Student: The target is an AraC family transcriptional regulator from Lactobacillus, possibly just one domain of it.

Target sequence: MIEKTIYDNHQKILVDLLTEISSHYQTISLDQLANRYGYTKQYLSSLIKKISGQTFIELRTRKRMEQAKYLLASSDYSIAEICNLVGIRNLNSFYTKFKKQYHMMPNDYRKKSYLSDHFL

Starting nanobody, numbered sequentially: EVQLVESGGGLVQPGGSLRLSCTASGMTFGIQFMGWYRQAPGNQRELAATILSPRLTFYADSVKGRFTISRDKNTVYLQMNSLKPEDTAVYYCHLFIPSRGRGGIDYWGQGTQVTVSS

This is the structural model for those sequences.
């Protein structure tokens, strides 16, 4: 009864926390999440890895790259503008992460995406 | 006492499909974090898929797009499609009950063998 409510609330808090990473991937930090939800940084870091199989940084990076891919296909923003929009400060880091996740450079993806849309 | 019972393993040819299920019993509280880990011979146990809510699921890169995790109350399912020889492993049902500031409690099933072989 009271125990069930405490456990259910804790699970909901953790679901909300992980959902927030996806919604605020541009600016969210582990410190902000730890402070907001009343966890230590160390506990939260290990918990995220445990329940998702990925670190906070990996989850955030994956979401940033997904948004970058979307912007490459759907906008005329420069690569530098996209990098900033998804929350990555270092352009070289952006290129490395994008290539690691999608196995091609951002401009190559944009060109491929454009050709796909305009051959119909 | 919390118990996890897996079923649905077996032998299948490459490209085939299997559906694993795991039912949790002996619990007095609501939905917990459930998932599937797998362990191939000579390797460490690794996360394959986890479900935190109907809309919040996570997959290992090696299975993304081929495996689908779902849940109905205390039963979690893993639909495995397009199976490859490298998917051969013992698959363990996992239940995690987080504890604020103290880690949490893990429960493991006995494991079910999945073998993908011609």
């Amino acid at each position: 009864m009271i125990e069930k409510t405490i456990y259910d609330n804790h699970q909901k808090i953790l679901v909300d926390l992980l959902t927030e990473i996806s919604s605020h991937y541009q600016t969210i930090s582990l410190d902000q999440l730890a402070n907001r939800y009343g966890y230590t940084k160390q506990y939260l870091s290990s918990l995220i890895k445990k329940i998702s199989g990925q670190t906070f940084i990996e989850l955030r990076t994956r979401k940033r790259m997904e948004q970058a891919k979307y912007l490459l296909a759907s906008s005329d923003y420069s690569i530098a503008e996209i990098c900033n929009l998804v929350g990555i400060r270092n352009l070289n880091s952006f290129y490395t992460k994008f290539k690691k996740q999608y196995h091609m450079m951002p401009n190559d993806y944009r060109k491929k995406s454009y050709l796909s849309d305009h051959f119909l | 006492e919390v118990q996890l019972v897996e079923s649905g393993g077996g032998l299948v040819q490459p490209g085939g499909s299997l559906r694993l299920s795991c039912t949790a019993s002996g619990m007095t509280f609501g939905i917990q974090f459930m998932g599937w880990y797998r362990q191939a011979p000579g390797n460490q146990r690794e996360l394959a898929a986890t479900i935190l809510s109907p809309r919040l699921t996570f997959y290992a890169d090696s299975v993304k797009g081929r495996f689908t995790i779902s849940r109905d109350k205390n039963t979690v399912y893993l639909q495995m499609n397009s199976l490859k020889p490298e998917d051969t492993a013992v698959y363990y049902c996992h239940l995690f009950i987080p504890s604020r500031g103290r880690g949490g409690i893990d429960y493991w099933g006995q494991g079910t063998q999945v073998t993908v072989s011609s």

Tutor: All the structures and binding effects here come from computation rather than measurement.

Student: The first mutant combines T28→I in CDR1 with S53→P and F58→T in CDR2. T28 grazes target K4, S53 grazes V15, and F58 rests on S52 and L59. What happens?

Tutor: It is predicted to destabilize the complex greatly, and no reliable pose emerges. Losing the aromatic ring or kinking CDR2 could be responsible, but the three swaps can't be separated.

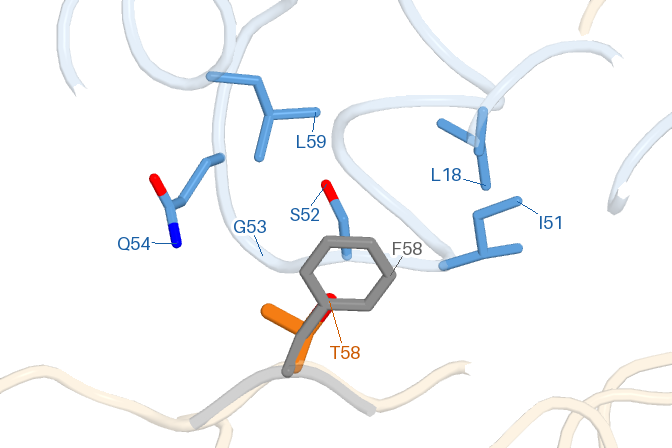
F58→T laid onto the earlier pose near target I51, S52 and L59, with the old side chain gray, the new one orange and target residues blue. Here and below, any dashes link polar atoms that lie close in one sampled model; the description keeps to bonds found in a majority of the models.

Student: What about Q32→D in CDR1, where Q32 makes a backbone hydrogen bond with target Q11?

Tutor: That is predicted to destabilize the complex. D32 hardly reaches Q11, and the binder's F33 loses target V15. A short, charged side chain may sit poorly here and shift its neighbor.

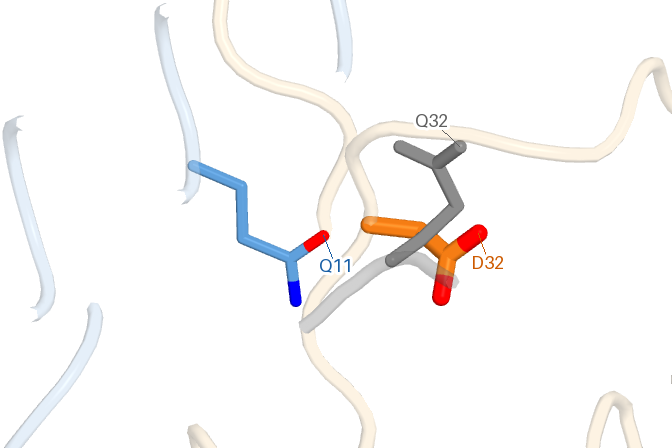
Q32→D beside target Q11.

Student: Suppose we combine L52→I in CDR2 with G103→R and D106→R in CDR3. L52 lies against target L18 and I51, G103 brushes Y43, and D106 forms a salt bridge with K50.

Tutor: Together they are predicted to destabilize the complex severely, leaving no dependable pose. Arginine at 106 would face a like charge in K50, a plausible cause, though it isn't tested alone.

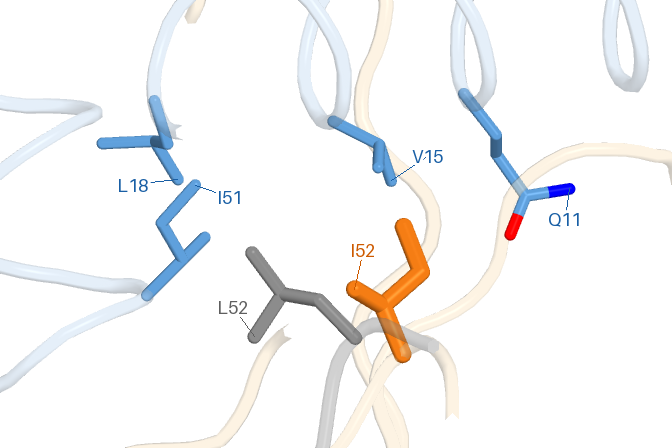
L52→I laid onto the earlier pose near target V15, L18 and I51.

Student: And G30→S in CDR1? The glycine's backbone hydrogen-bonds to target D8.

Tutor: This swap is predicted to stabilize the complex, so it enters the current lead. S30 keeps the same bond, which leaves the gain unexplained by contacts. Serine is less flexible than glycine and may steady the loop.

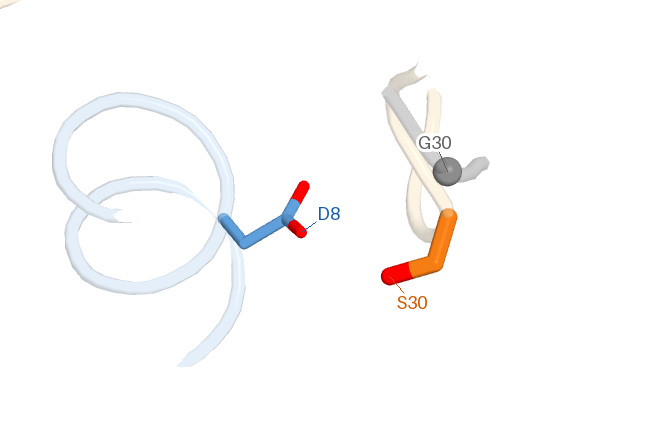
G30→S near target D8, with the old binder laid onto the new pose.

Student: What does L52→I do by itself? In the current lead, L52 leans on target I51.

Tutor: The predicted stability is essentially unchanged, so leucine stays. I52 touches target V15, L18 and I51, but the binder's L56 loses V15, so the changes may cancel. This suggests the arginines were the trouble in the earlier triple.

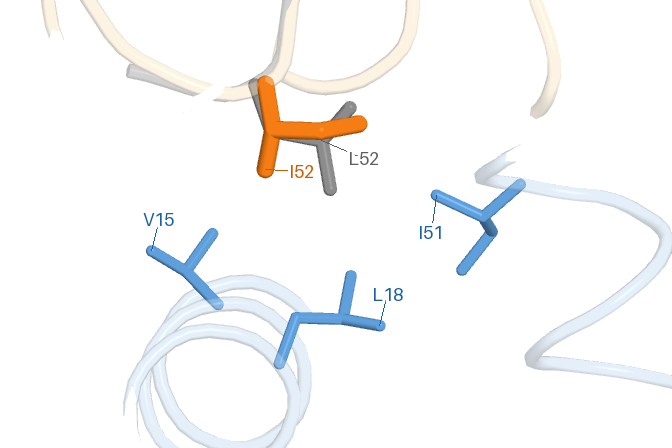
L52→I among target V15, L18 and I51.

Student: F29 in CDR1 sits against target Y7. How does F29→Q fare?

Tutor: It is predicted to destabilize the complex. Q29 still meets Y7, but the binder's Q32 and F33 lose their contacts with target Q11. The aromatic ring may position CDR1 better than a flexible polar chain does.

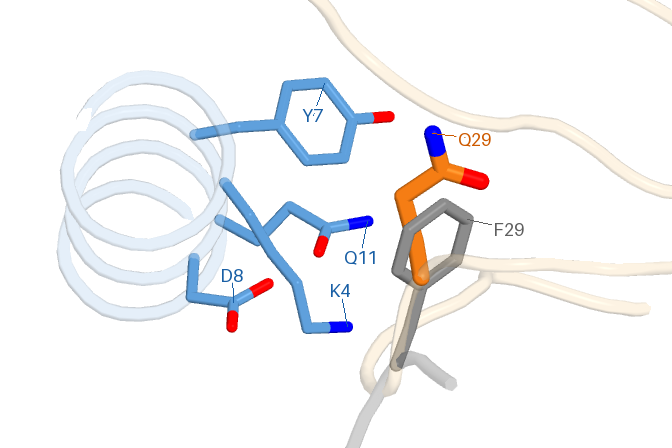
F29→Q near target K4, Y7, D8 and Q11.

Student: F96 in CDR3 nestles against target L47, K50 and I51. What about F96→W?

Tutor: A large destabilization of the complex is predicted, with no trustworthy pose. The space that suits phenylalanine is probably too tight for tryptophan's double ring.

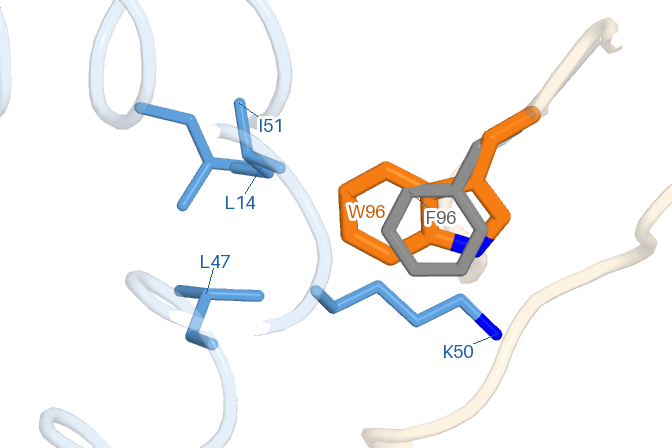
F96→W among target L14, L47, K50 and I51.

Student: Also in CDR3, G101 only skims target Y43. What does G101→T do?

Tutor: It is predicted to stabilize the complex, and it joins S30 in the current lead. The contacts don't say why: T101 also just skims Y43, and the binder's Q32 loses its bond to target Q11. Threonine might restrain a floppy loop.

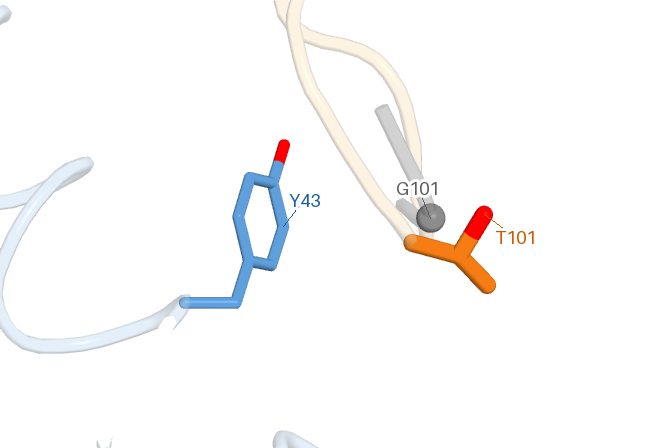
G101→T beside target Y43.

Student: Now take S30→G, T101→P and R102→G together. In the current lead, S30 hydrogen-bonds to target K4 and D8, while T101 and R102 lightly touch Y43.

Tutor: This mutant is predicted to destabilize the complex sharply. G30 loses those bonds, P101 has no lasting contact, and G102 remains marginal. Removing both earlier gains probably matters, but each swap's share is unknown.

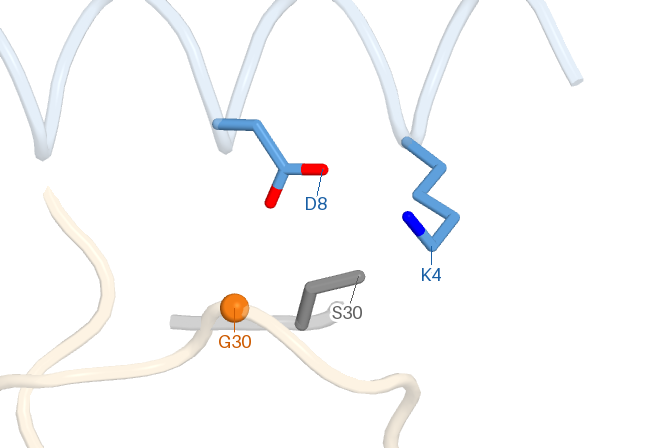
S30→G near target K4 and D8.

Student: What if F29, on target Y7, gets a small side chain through F29→S?

Tutor: The swap is predicted to destabilize the complex. S29 scarcely reaches Y7. As with glutamine, a polar residue seems a poor substitute for one ring lying against another.

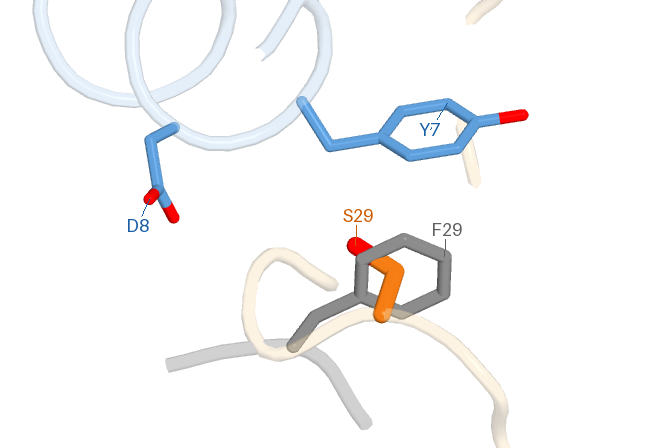
F29→S near target Y7 and D8.

Student: L56 in CDR2 covers target V15 and L18. How does L56→G come out?

Tutor: It is predicted to destabilize the complex greatly. G56 holds no persistent contact, and CDR1 rearranges, with the binder's I31 leaving target D8 and Q11. New CDR1 backbone bonds to Q11 apparently can't make up for uncovering that hydrophobic patch.

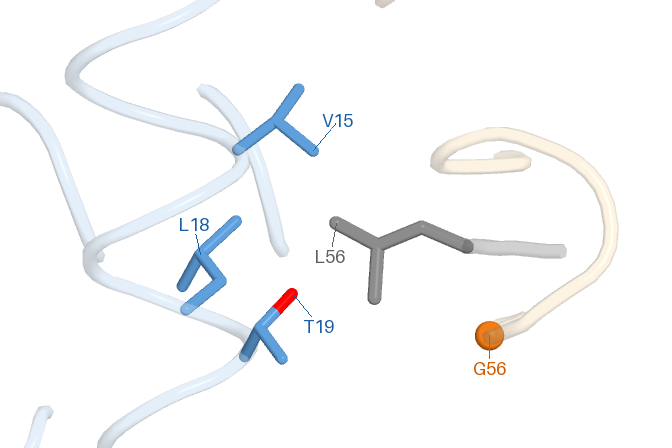
L56→G near target V15, L18 and T19.

Student: And F33→A in CDR1? F33 touches target Q11, L14, V15 and I51.

Tutor: The prediction is that it destabilizes the complex. A33 keeps none of those contacts. The binder's Y37 and T50 gain hydrogen bonds to the target backbone, but a methyl group probably leaves a hollow where the ring sat.

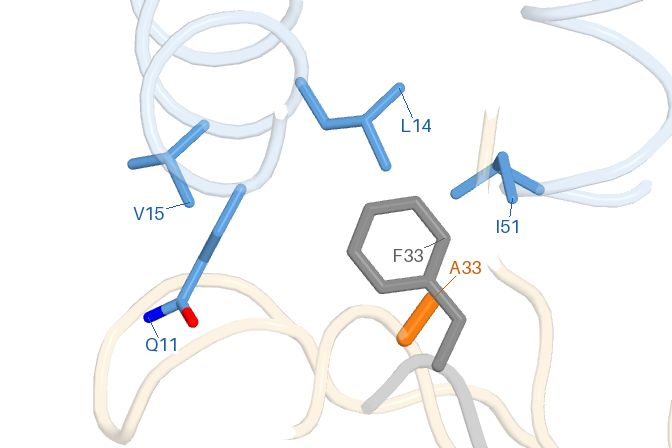
F33→A among target Q11, L14, V15 and I51.

Student: R100 in CDR3 lies along target H10 and hydrogen-bonds to target Y39 and the backbone of target Y37. What about R100→N?

Tutor: That is predicted to destabilize the complex. N100 only brushes H10, and the binder's P98 and G103 lose contacts with target H10 and Y43, respectively. Asparagine is probably too short to reach arginine's partners.

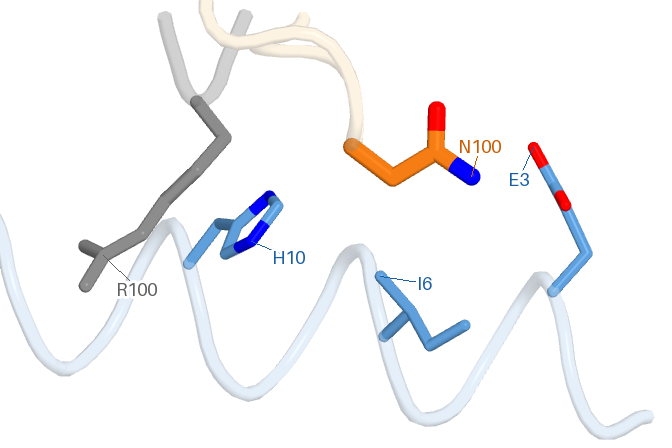
R100→N near target E3, I6 and H10, with the old binder laid onto the new pose.

Student: Consider F29→S, S30→G and S99→P. F29 rests on target Y7, S30 bonds to K4 and D8, and S99 in CDR3 makes a backbone hydrogen bond with Y43.

Tutor: The combination is predicted to destabilize the complex heavily. Positions 29 and 30 disengage, and the binder's F33 loses target Q11 and L14. P99 lies against Y43 and gains a backbone bond to H10. The two CDR1 swaps are already suspect, so proline's own effect is unclear.

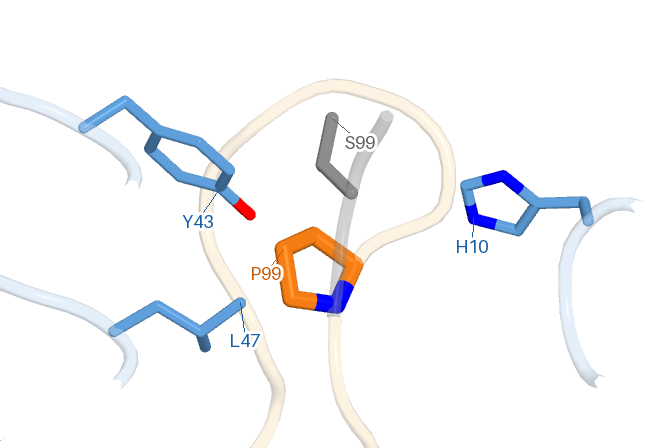
S99→P near target H10, Y43 and L47.

Student: What about Q32→E, L52→V and S53→L? Q32 now just grazes target Q11, L52 leans on I51, and S53 grazes V15.

Tutor: This mutant is predicted to stabilize the complex, and all three swaps pass into the current lead. E32 makes a backbone bond with Q11 and lies against Q11 and V15, while V52 and L53 touch the target only lightly. The binder's S30 gains a backbone bond to Q11 and its T50 engages I51, though I31 loses its contacts. Glutamate's extra length may allow packing that aspartate couldn't manage, but no single swap can be credited.

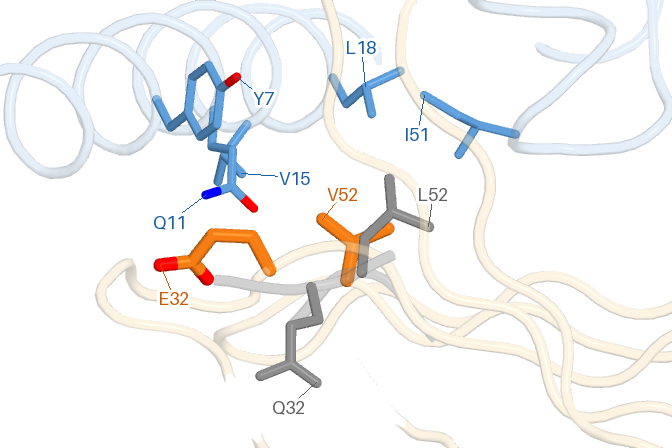
L52→V and Q32→E near target Q11, V15, L18 and I51.

Student: How do F29→I, R102→Y and I105→P fare? F29 and CDR3's I105 both press on target Y7, and R102 brushes Y43.

Tutor: They are predicted to destabilize the complex. I29 touches K4 and Y7, and Y102 gains a backbone bond to Y43, but P105 loses Y7 and the binder's R100 lets go of target Y39. Proline may distort CDR3, although the other swaps could contribute.

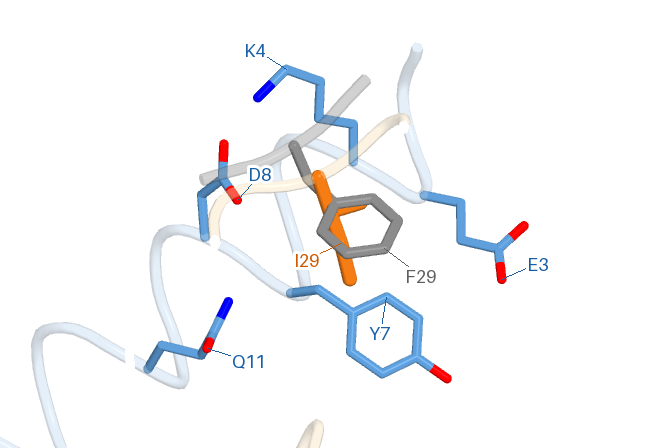
F29→I near target K4, Y7, D8 and Q11.

Student: And F33→G, at the ring that contacts target Q11, L14, V15 and I51?

Tutor: It is predicted to destabilize the complex drastically, and no convincing pose remains. Glycine presumably leaves the same hollow as alanine and loosens the backbone too.

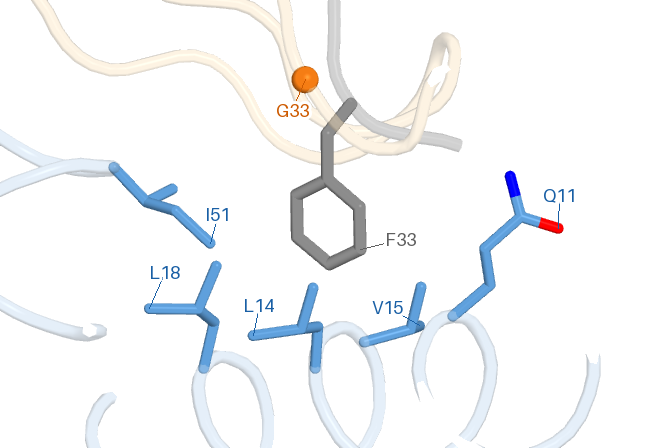
F33→G among target Q11, L14, V15, L18 and I51.

Student: Which design comes out best overall?

Tutor: The one carrying G30→S, Q32→E, L52→V, S53→L and G101→T. It is predicted to form a far more stable complex than the starting nanobody, with a confidently modelled interface.

Its sequence: EVQLVESGGGLVQPGGSLRLSCTASGMTFSIEFMGWYRQAPGNQRELAATIVLPRLTFYADSVKGRFTISRDKNTVYLQMNSLKPEDTAVYYCHLFIPSRTRGGIDYWGQGTQVTVSS

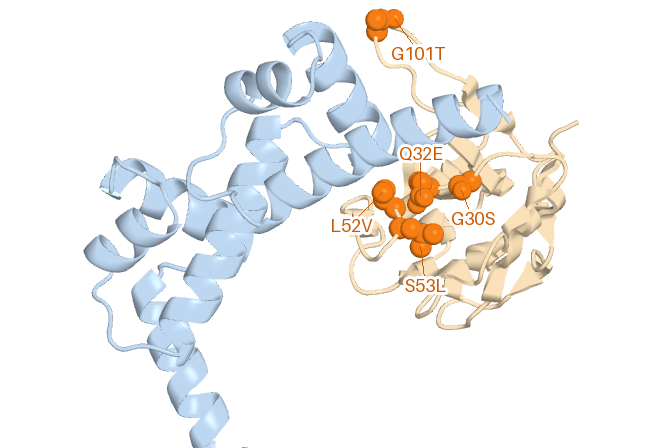
The whole final complex, with the target pale blue, the binder pale orange and side chains that differ from the start as orange spheres.

Student: So what does this target want from a binder?

Tutor: The predictions favor hydrophobic cover for its helices: binder F33 on target L14, V15 and I51, L56 on L18, F29 on Y7, and F96, rather than a larger ring, on L47, K50 and I51. Around these, they favor the long R100 reaching target Y37 and Y39, and serine at 30 and threonine at 101 over glycine. Position 52 accepts leucine or isoleucine. Binder E32, V52, L53, F58 and the D106 salt bridge to target K50 are supported only by combined swaps.

The predictions argue against shrinking positions 33, 56 or 100, polar residues at 29, aspartate at 32 and tryptophan at 96. Every mutant that adds a proline is also predicted to bind less well, though proline is never tested alone.